The target is an NADPH-dependent reductive aminase-like C-terminal domain-containing protein from Glycomyces, possibly just one domain of it.

Target sequence: MALLAAMDLMLLGQLQAVAMMRTVGVPAADTAGEVEAWLAAMLPHGRAVAAIVDGGAYDTGGQSVDFDRRGLASIITASREQGVSAALLEPHERLLAELSAAGHGGDDWPRIIDRLTIPR

Starting minibinder sequence: SEEDEKEIEELLEIAKKLLKKKYDDDVADDIVEFVRYNVEFMLENGISPKTAISILKRFIKLLRRL

Predicted starting complex, target first:
Amino acid sequence: MALLAAMDLMLLGQLQAVAMMRTVGVPAADTAGEVEAWLAAMLPHGRAVAAIVDGGAYDTGGQSVDFDRRGLASIITASREQGVSAALLEPHERLLAELSAAGHGGDDWPRIIDRLTIPR
Amino acid sequence: SEEDEKEIEELLEIAKKLLKKKYDDDVADDIVEFVRYNVEFMLENGISPKTAISILKRFIKLLRRL
Repeated sequence: MALLAAMDLMLLGQLQAVAMMRTVGVPAADTAGEVEAWLAAMLPHGRAVAAIVDGGAYDTGGQSVDFDRRGLASIITASREQGVSAALLEPHERLLAELSAAGHGGDDWPRIIDRLTIPR
Repeated sequence: SEEDEKEIEELLEIAKKLLKKKYDDDVADDIVEFVRYNVEFMLENGISPKTAISILKRFIKLLRRL
């Protein structure tokens, strides 16, 4: 089930990019090709993220919660300005905002996994 | 290489200029820094500079469509 959840979210991410580029006449297949190349180059990032989660300190000096939040907020703005819903992106930004409000804005962004874990 | 690093910086500057044509300076700056972080991550994890340059050129191609 976990692998299917990861696949589902990945394909929705591709459709966000497809939706944005369709507003300017780019075919879905062309956008999908660009997304594929980008994500293939980023696959090693997943292992680095997993190592941070296993370590549990969230203090590597990498991309912080607040840094990721600023980048994501700008992506949401860009999506809306292109006439595309940011509904898929907003839950992500909300979870980062909650972490920052709790004092974790300087922590490595994978601390967001704490917001995916339901206590007890 | 030093040549590849210079080309990466040139491409990021092109992306910044294209983004500033569409978005406020703050938004454009944030997006460019987010892209820079991800390119640096690619290089740190064994992606060749030529591949990173190819990815940035593809990103810029999409930006020109905006």

All structures and binding changes described here are computed by a model, not measured.

Trial 1 makes two edits in the binder's second helix, D30N and F34Y, and the model suggests that together they enhance binding. N30 keeps the hydrogen bond that D30 makes to target S74, now without a negative charge. F34 lies against target G71 and I75, and Y34 holds those contacts while also reaching F67 and hydrogen-bonding to D68. Elsewhere, binder I47 comes into contact with target A41. Tyrosine plausibly suits this spot because its ring covers nonpolar surface and its hydroxyl can meet a carboxylate, but the trial cannot divide the credit between the edits. Both are carried forward, making this variant the parent sequence on which further edits are tried.

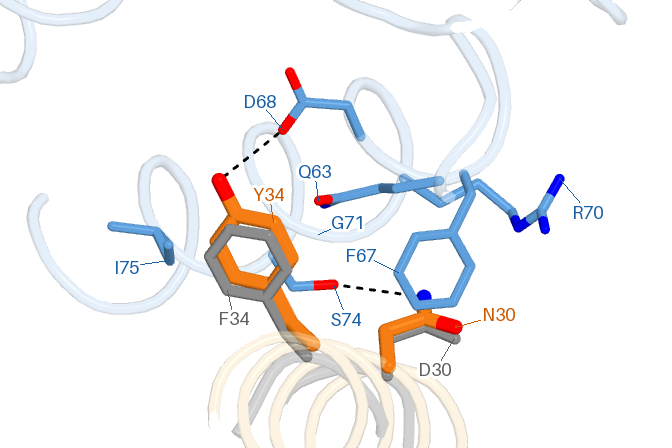
F34Y and D30N near target F67, D68, G71, S74 and I75, with old side chains in gray, new ones in orange and target residues in blue. In every panel, a dashed line is a polar contact in that particular model; the text follows the consensus of the predictions, so the two can differ.

Trial 2 combines Y34N and N38Y, both in helix 2, and the variant's predicted binding trails that of the parent sequence. The model cannot place this binder reliably, so there are no new contacts to interpret. Asparagine at 34 is probably too small to cover the surface from target F67 to I75, and tyrosine at 38 may crowd the space where N38 meets target M42. Either could be responsible, and neither is kept.

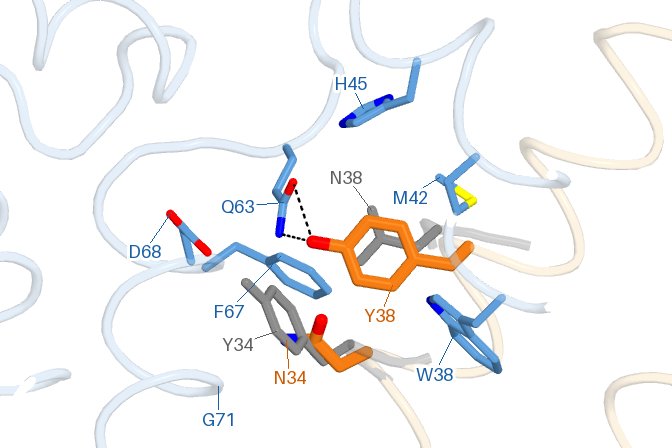
Y34N and N38Y, with target W38, M42, Q63, F67, D68 and G71.

Trial 3 pairs Y34L with L66A at the binder's C-terminus, which lowers predicted affinity relative to the parent sequence. Again the binding geometry is uncertain. Leucine preserves the hydrophobic character of position 34 but lacks the flat ring and the hydroxyl, while alanine removes most of the side chain that rests against target M21 and V24. Both edits are dropped. This trial and the previous one hint that the ring at 34 matters, although neither changes it alone.

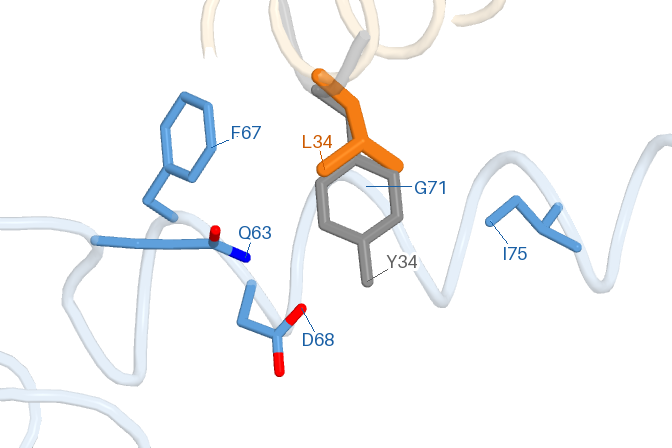
Y34L beside target F67, D68, G71 and I75.

Trial 4 introduces N45S at the end of helix 2, and the computed result is a binder likely tighter than the parent sequence. Both asparagine and serine touch target P44, while binder Y37 loses its contact with target G62 and its hydrogen bond to the backbone of Q63. A smaller side chain may sit more easily against the proline, but the contacts do not explain the gain. N45S joins the parent sequence.

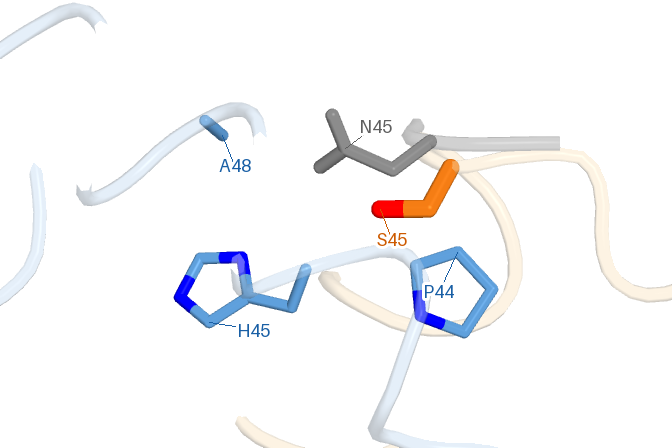
N45S with target P44, H45 and A48.

Trial 5 tests V27A, early in helix 2, and the model predicts that this variant binds less strongly. Valine sits against target S74, whereas alanine only grazes it, and the hydrogen bond from binder N30 to S74 disappears too. The branched side chain therefore seems to fill space and to help hold a neighboring polar contact in position. V27 stays.

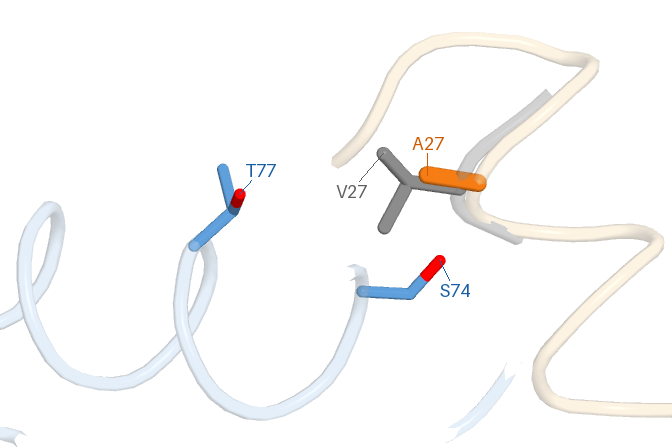
V27A next to target S74 and T77.

Trial 6 brings together I47D, L62Y and R65F, a combination predicted to weaken binding greatly. In the parent sequence, I47 in the loop after helix 2 touches target A41. In helix 3, L62 lies against target M21 and E34, and R65 against V26. The variant has no dependable modelled arrangement, so any explanation is tentative. Aspartate puts a charge where a hydrophobic side chain meets an alanine, and the two aromatic rings may not fit where leucine and a flexible arginine do. No single edit can be blamed, and all three are discarded.

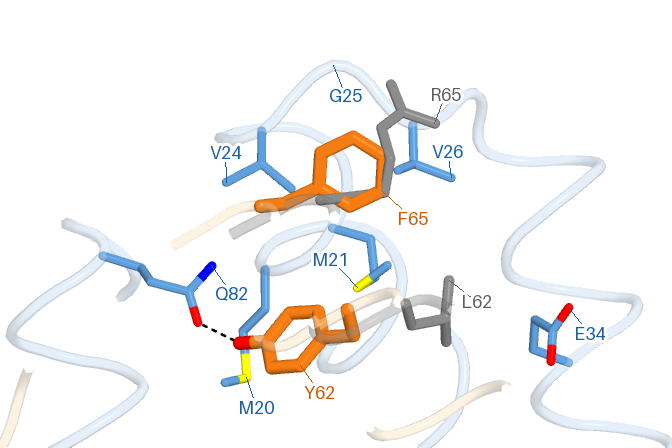
L62Y and R65F near target M21, V24, V26 and E34.

Trial 7 makes E33D and N38K in helix 2 and I47L in the following loop, which by the model's account likely have little net effect on binding. D33 touches target F67 just as E33 does. K38 keeps the contact with target M42 and adds a hydrogen bond to Q63, but gives up the contact that N38 has with target W38. Binder V35 also loses hold of that tryptophan, and L47 only skims target A41. Gains and losses may be cancelling, and the parent sequence is unchanged.

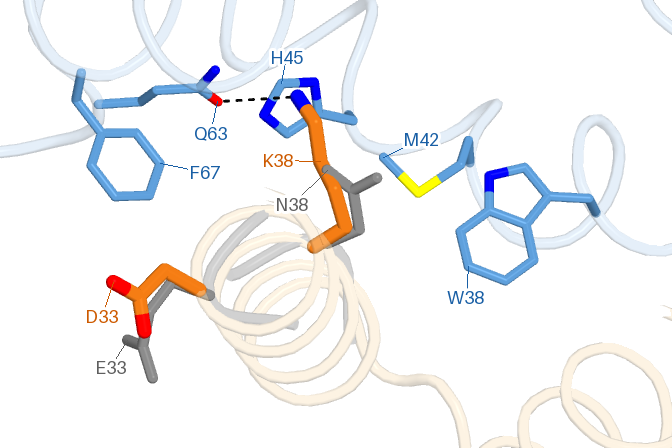
N38K and E33D with target W38, M42, Q63 and F67.

Trial 8 makes the helix 2 edit Y37Q, and its predicted binding surpasses that of the parent sequence. Y37 at this stage touches only target F67, whereas Q37 lies against both F67 and Q63. Binder F41 also picks up a contact with target M42. A slim, flexible side chain with a polar tip apparently suits the space between an aromatic ring and a glutamine better than a rigid tyrosine does. Y37Q is carried forward.

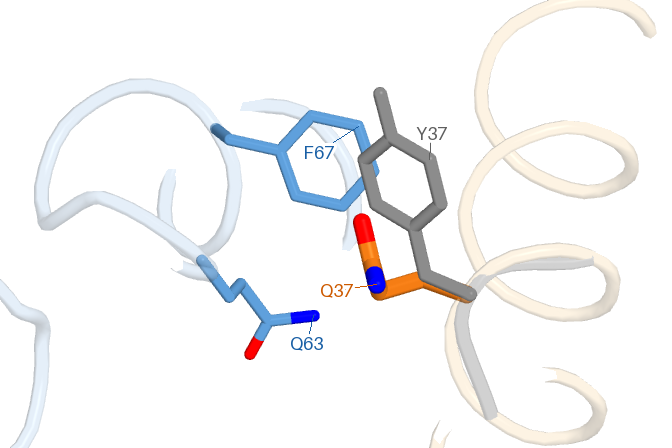
Y37Q beside target Q63 and F67.

Trial 9 tries F41N, one turn further along helix 2, and this raises predicted affinity above the parent sequence's baseline. Phenylalanine touches target M42, H45 and Q63 but cannot hydrogen-bond through its side chain. Asparagine gives up M42, stays against H45, and forms hydrogen bonds to both H45 and Q63. The likely lesson is that these polar target residues prefer an amide partner to a nonpolar ring. The gain comes even though binder Y34 loses its hydrogen bond to target D68 and binder N38 loses contact with target W38, so neither interaction looks essential. F41N is retained.

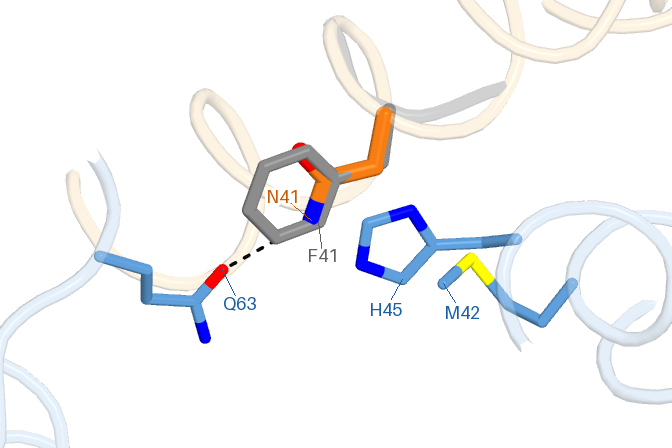
F41N with target M42, H45 and Q63.

Trial 10 turns to helix 3 with R58Q, and the model reports a binder likely looser than the parent sequence. R58 lies along target E34 and forms a salt bridge with it. Glutamine still touches E34 but has no positive charge to pair with the carboxylate. Since the contact survives and the salt bridge does not, the charge is the probable cause. R58 is kept.

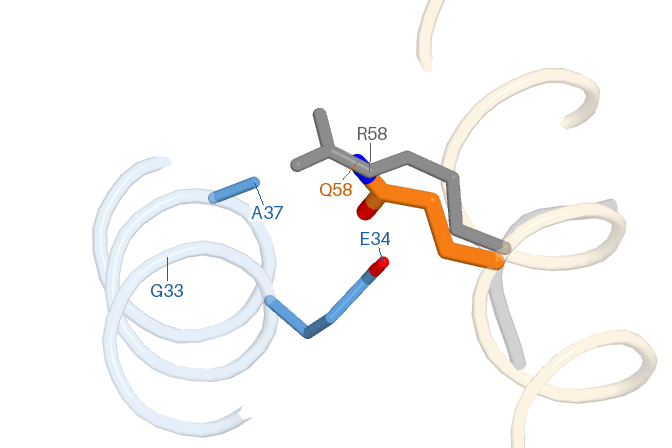
R58Q near target G33, E34 and A37.

Trial 11 tests R65K near the end of helix 3, a variant predicted to bind about as strongly as the parent sequence. Arginine rests against target V26 and hydrogen-bonds to the backbone of V24. Lysine keeps the positive charge and the V26 contact but loses the hydrogen bond, which suggests that this bond contributes little. The edit is not adopted.

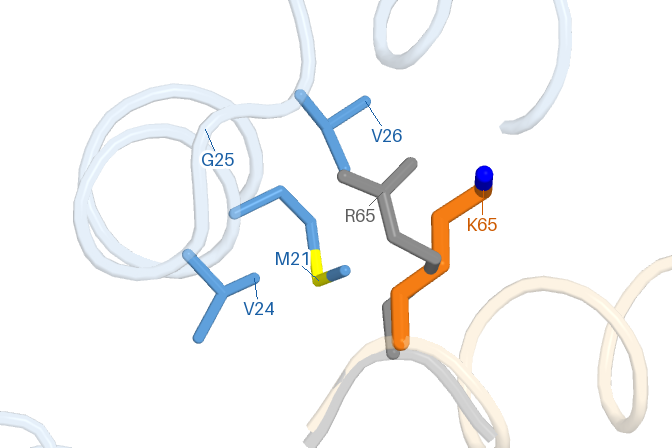
R65K with target V24, G25 and V26.

Trial 12 puts R65L at the same position and is predicted to leave binding essentially unchanged. Leucine has neither the charge nor the backbone hydrogen bond, and it only brushes target V24 and V26. Taken with the lysine result, this implies that position 65 is a tolerant edge of the interface. A salt bridge such as the one at 58 can matter while another arginine on the same helix is replaceable. R65 remains in the parent sequence.

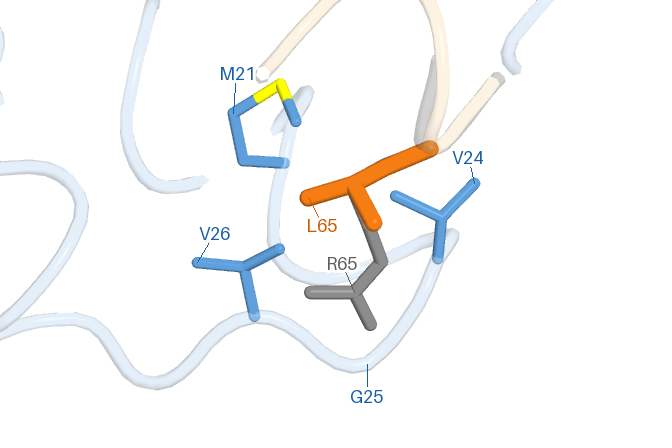
R65L with target V24, G25 and V26.

Trial 13 makes R58L in helix 3, and the model indicates that it diminishes binding sharply. Leucine, like glutamine, touches target E34 without forming a salt bridge. The loss is larger than with R58Q, perhaps because glutamine at least offers the carboxylate a polar neighbor, while leucine screens it from water and gives nothing in return. The parent sequence keeps its arginine.

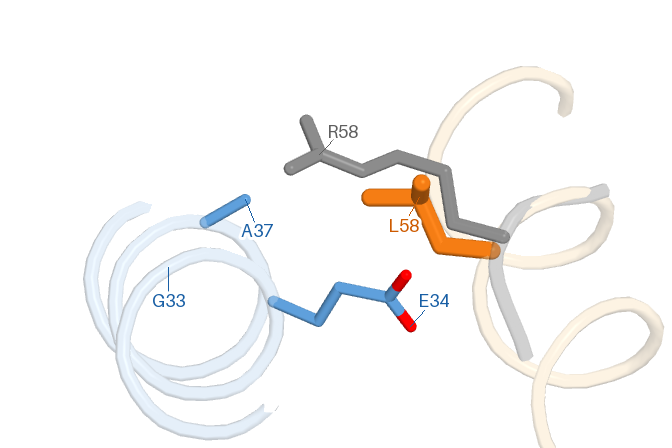
R58L near target G33, E34 and A37.

Trial 14 introduces Y23W in the loop before helix 2, and its predicted binding resembles that of the parent sequence. Tyrosine lies against target A78 and E81. Tryptophan keeps the A78 contact and hydrogen-bonds to E81, and binder L66 gains a contact with target Q82. These additions bring no clear benefit, possibly because a hydrogen bond near the rim of an interface mostly replaces one made to water. The edit is set aside.

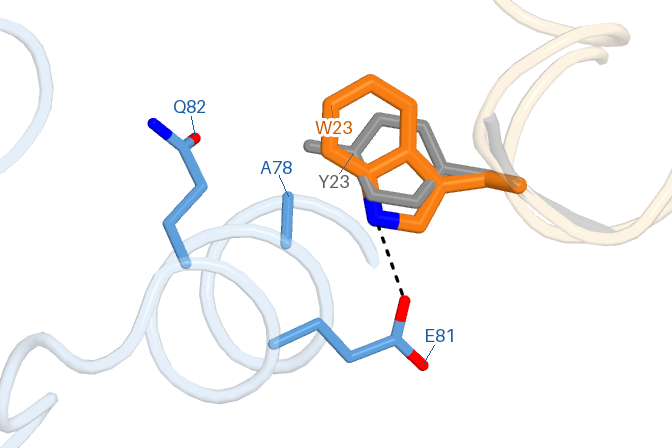
Y23W with target A78, E81 and Q82.

Trial 15 combines Y23F in that loop, N38Q in helix 2 and I55L in helix 3, which together raise predicted affinity over the parent sequence. F23 keeps the contacts with target A78 and E81, so the tyrosine hydroxyl appears dispensable. Q38 still touches target M42 and, being longer than asparagine, reaches Q63 with a hydrogen bond. L55 stays against target A37 and W38 but loses the contact that I55 has with A41. The new hydrogen bond is a tempting explanation, yet K38 also bonds to Q63 in trial 7 without a net gain, and neither trial isolates position 38. All three edits are carried forward as a set.

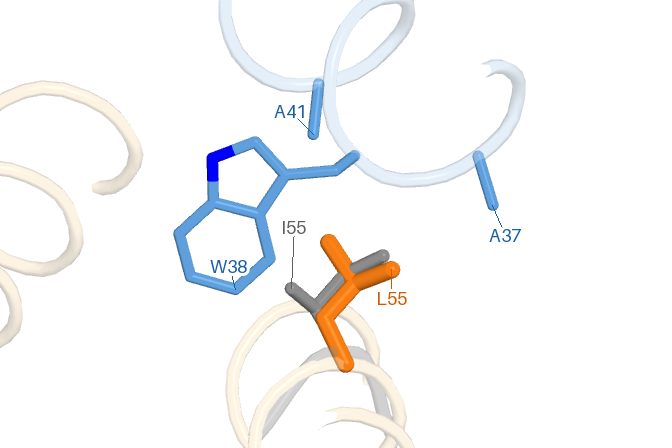
I55L beside target A37, W38 and A41.

Trial 16 tests V35L in helix 2, and the computed result is a binder likely on par with the parent sequence. Valine scarcely reaches target W38, while the longer leucine makes full contact with it. Closer packing on the tryptophan brings no evident benefit here, and the contacts do not reveal why. V35 stays.

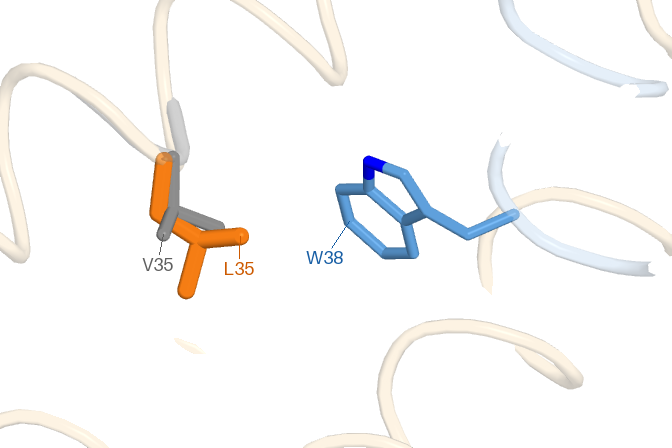
V35L next to target W38.

The best design overall is the one from trial 15, carrying Y23F, D30N, F34Y, Y37Q, N38Q, F41N, N45S and I55L. It is predicted to bind far better than the starting design, and the model is confident about its interface.

Final sequence: SEEDEKEIEELLEIAKKLLKKKFDDDVADNIVEYVRQQVENMLESGISPKTAISLLKRFIKLLRRL

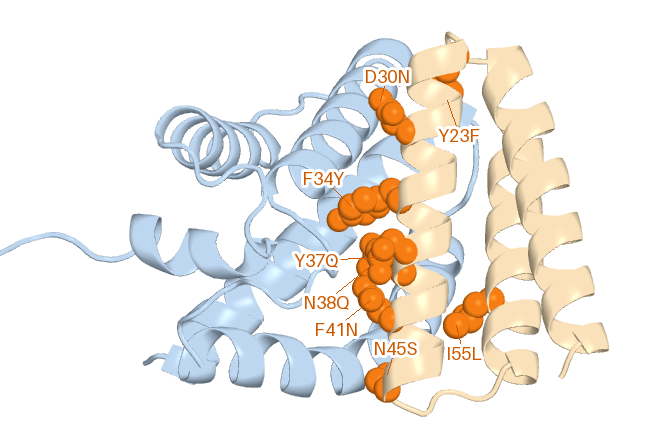
The whole final complex, with the target in pale blue, the binder in pale orange and the side chains that differ from the start as orange spheres.

The predictions favor a binder whose second helix matches the changing chemistry of the target surface. Near one end, a valine at 27 fills the space by target S74 and appears to support the hydrogen bond from binder N30. In the middle, an aromatic ring at 34 covers target F67, G71 and I75, although its importance is inferred only from combined edits. Around target H45 and Q63, amides are preferred to rings: glutamine at 37 and asparagine at 41 each improve predicted binding alone, and glutamine at 38 belongs to a favorable set. A small serine at 45 suits the spot by target P44.

On helix 3, the clearest predicted requirement is a positive side chain at 58, here arginine, to pair with target E34. The favored design also keeps hydrophobic side chains at binder positions 42, 47, 55, 62 and 66, against a surface that includes target M21, V24, A37, W38, A41 and M42, though none of these is tested alone. Positions 23, 35 and 65 show some freedom, accepting a different aromatic ring, a leucine, and a lysine or leucine, respectively. The predictions argue against removing the charge at 58, especially with a hydrophobic replacement, and against trimming 27 to alanine. More tentatively, they disfavor giving up the ring at 34, and combining a negative charge at 47 with bulky rings at 62 and 65.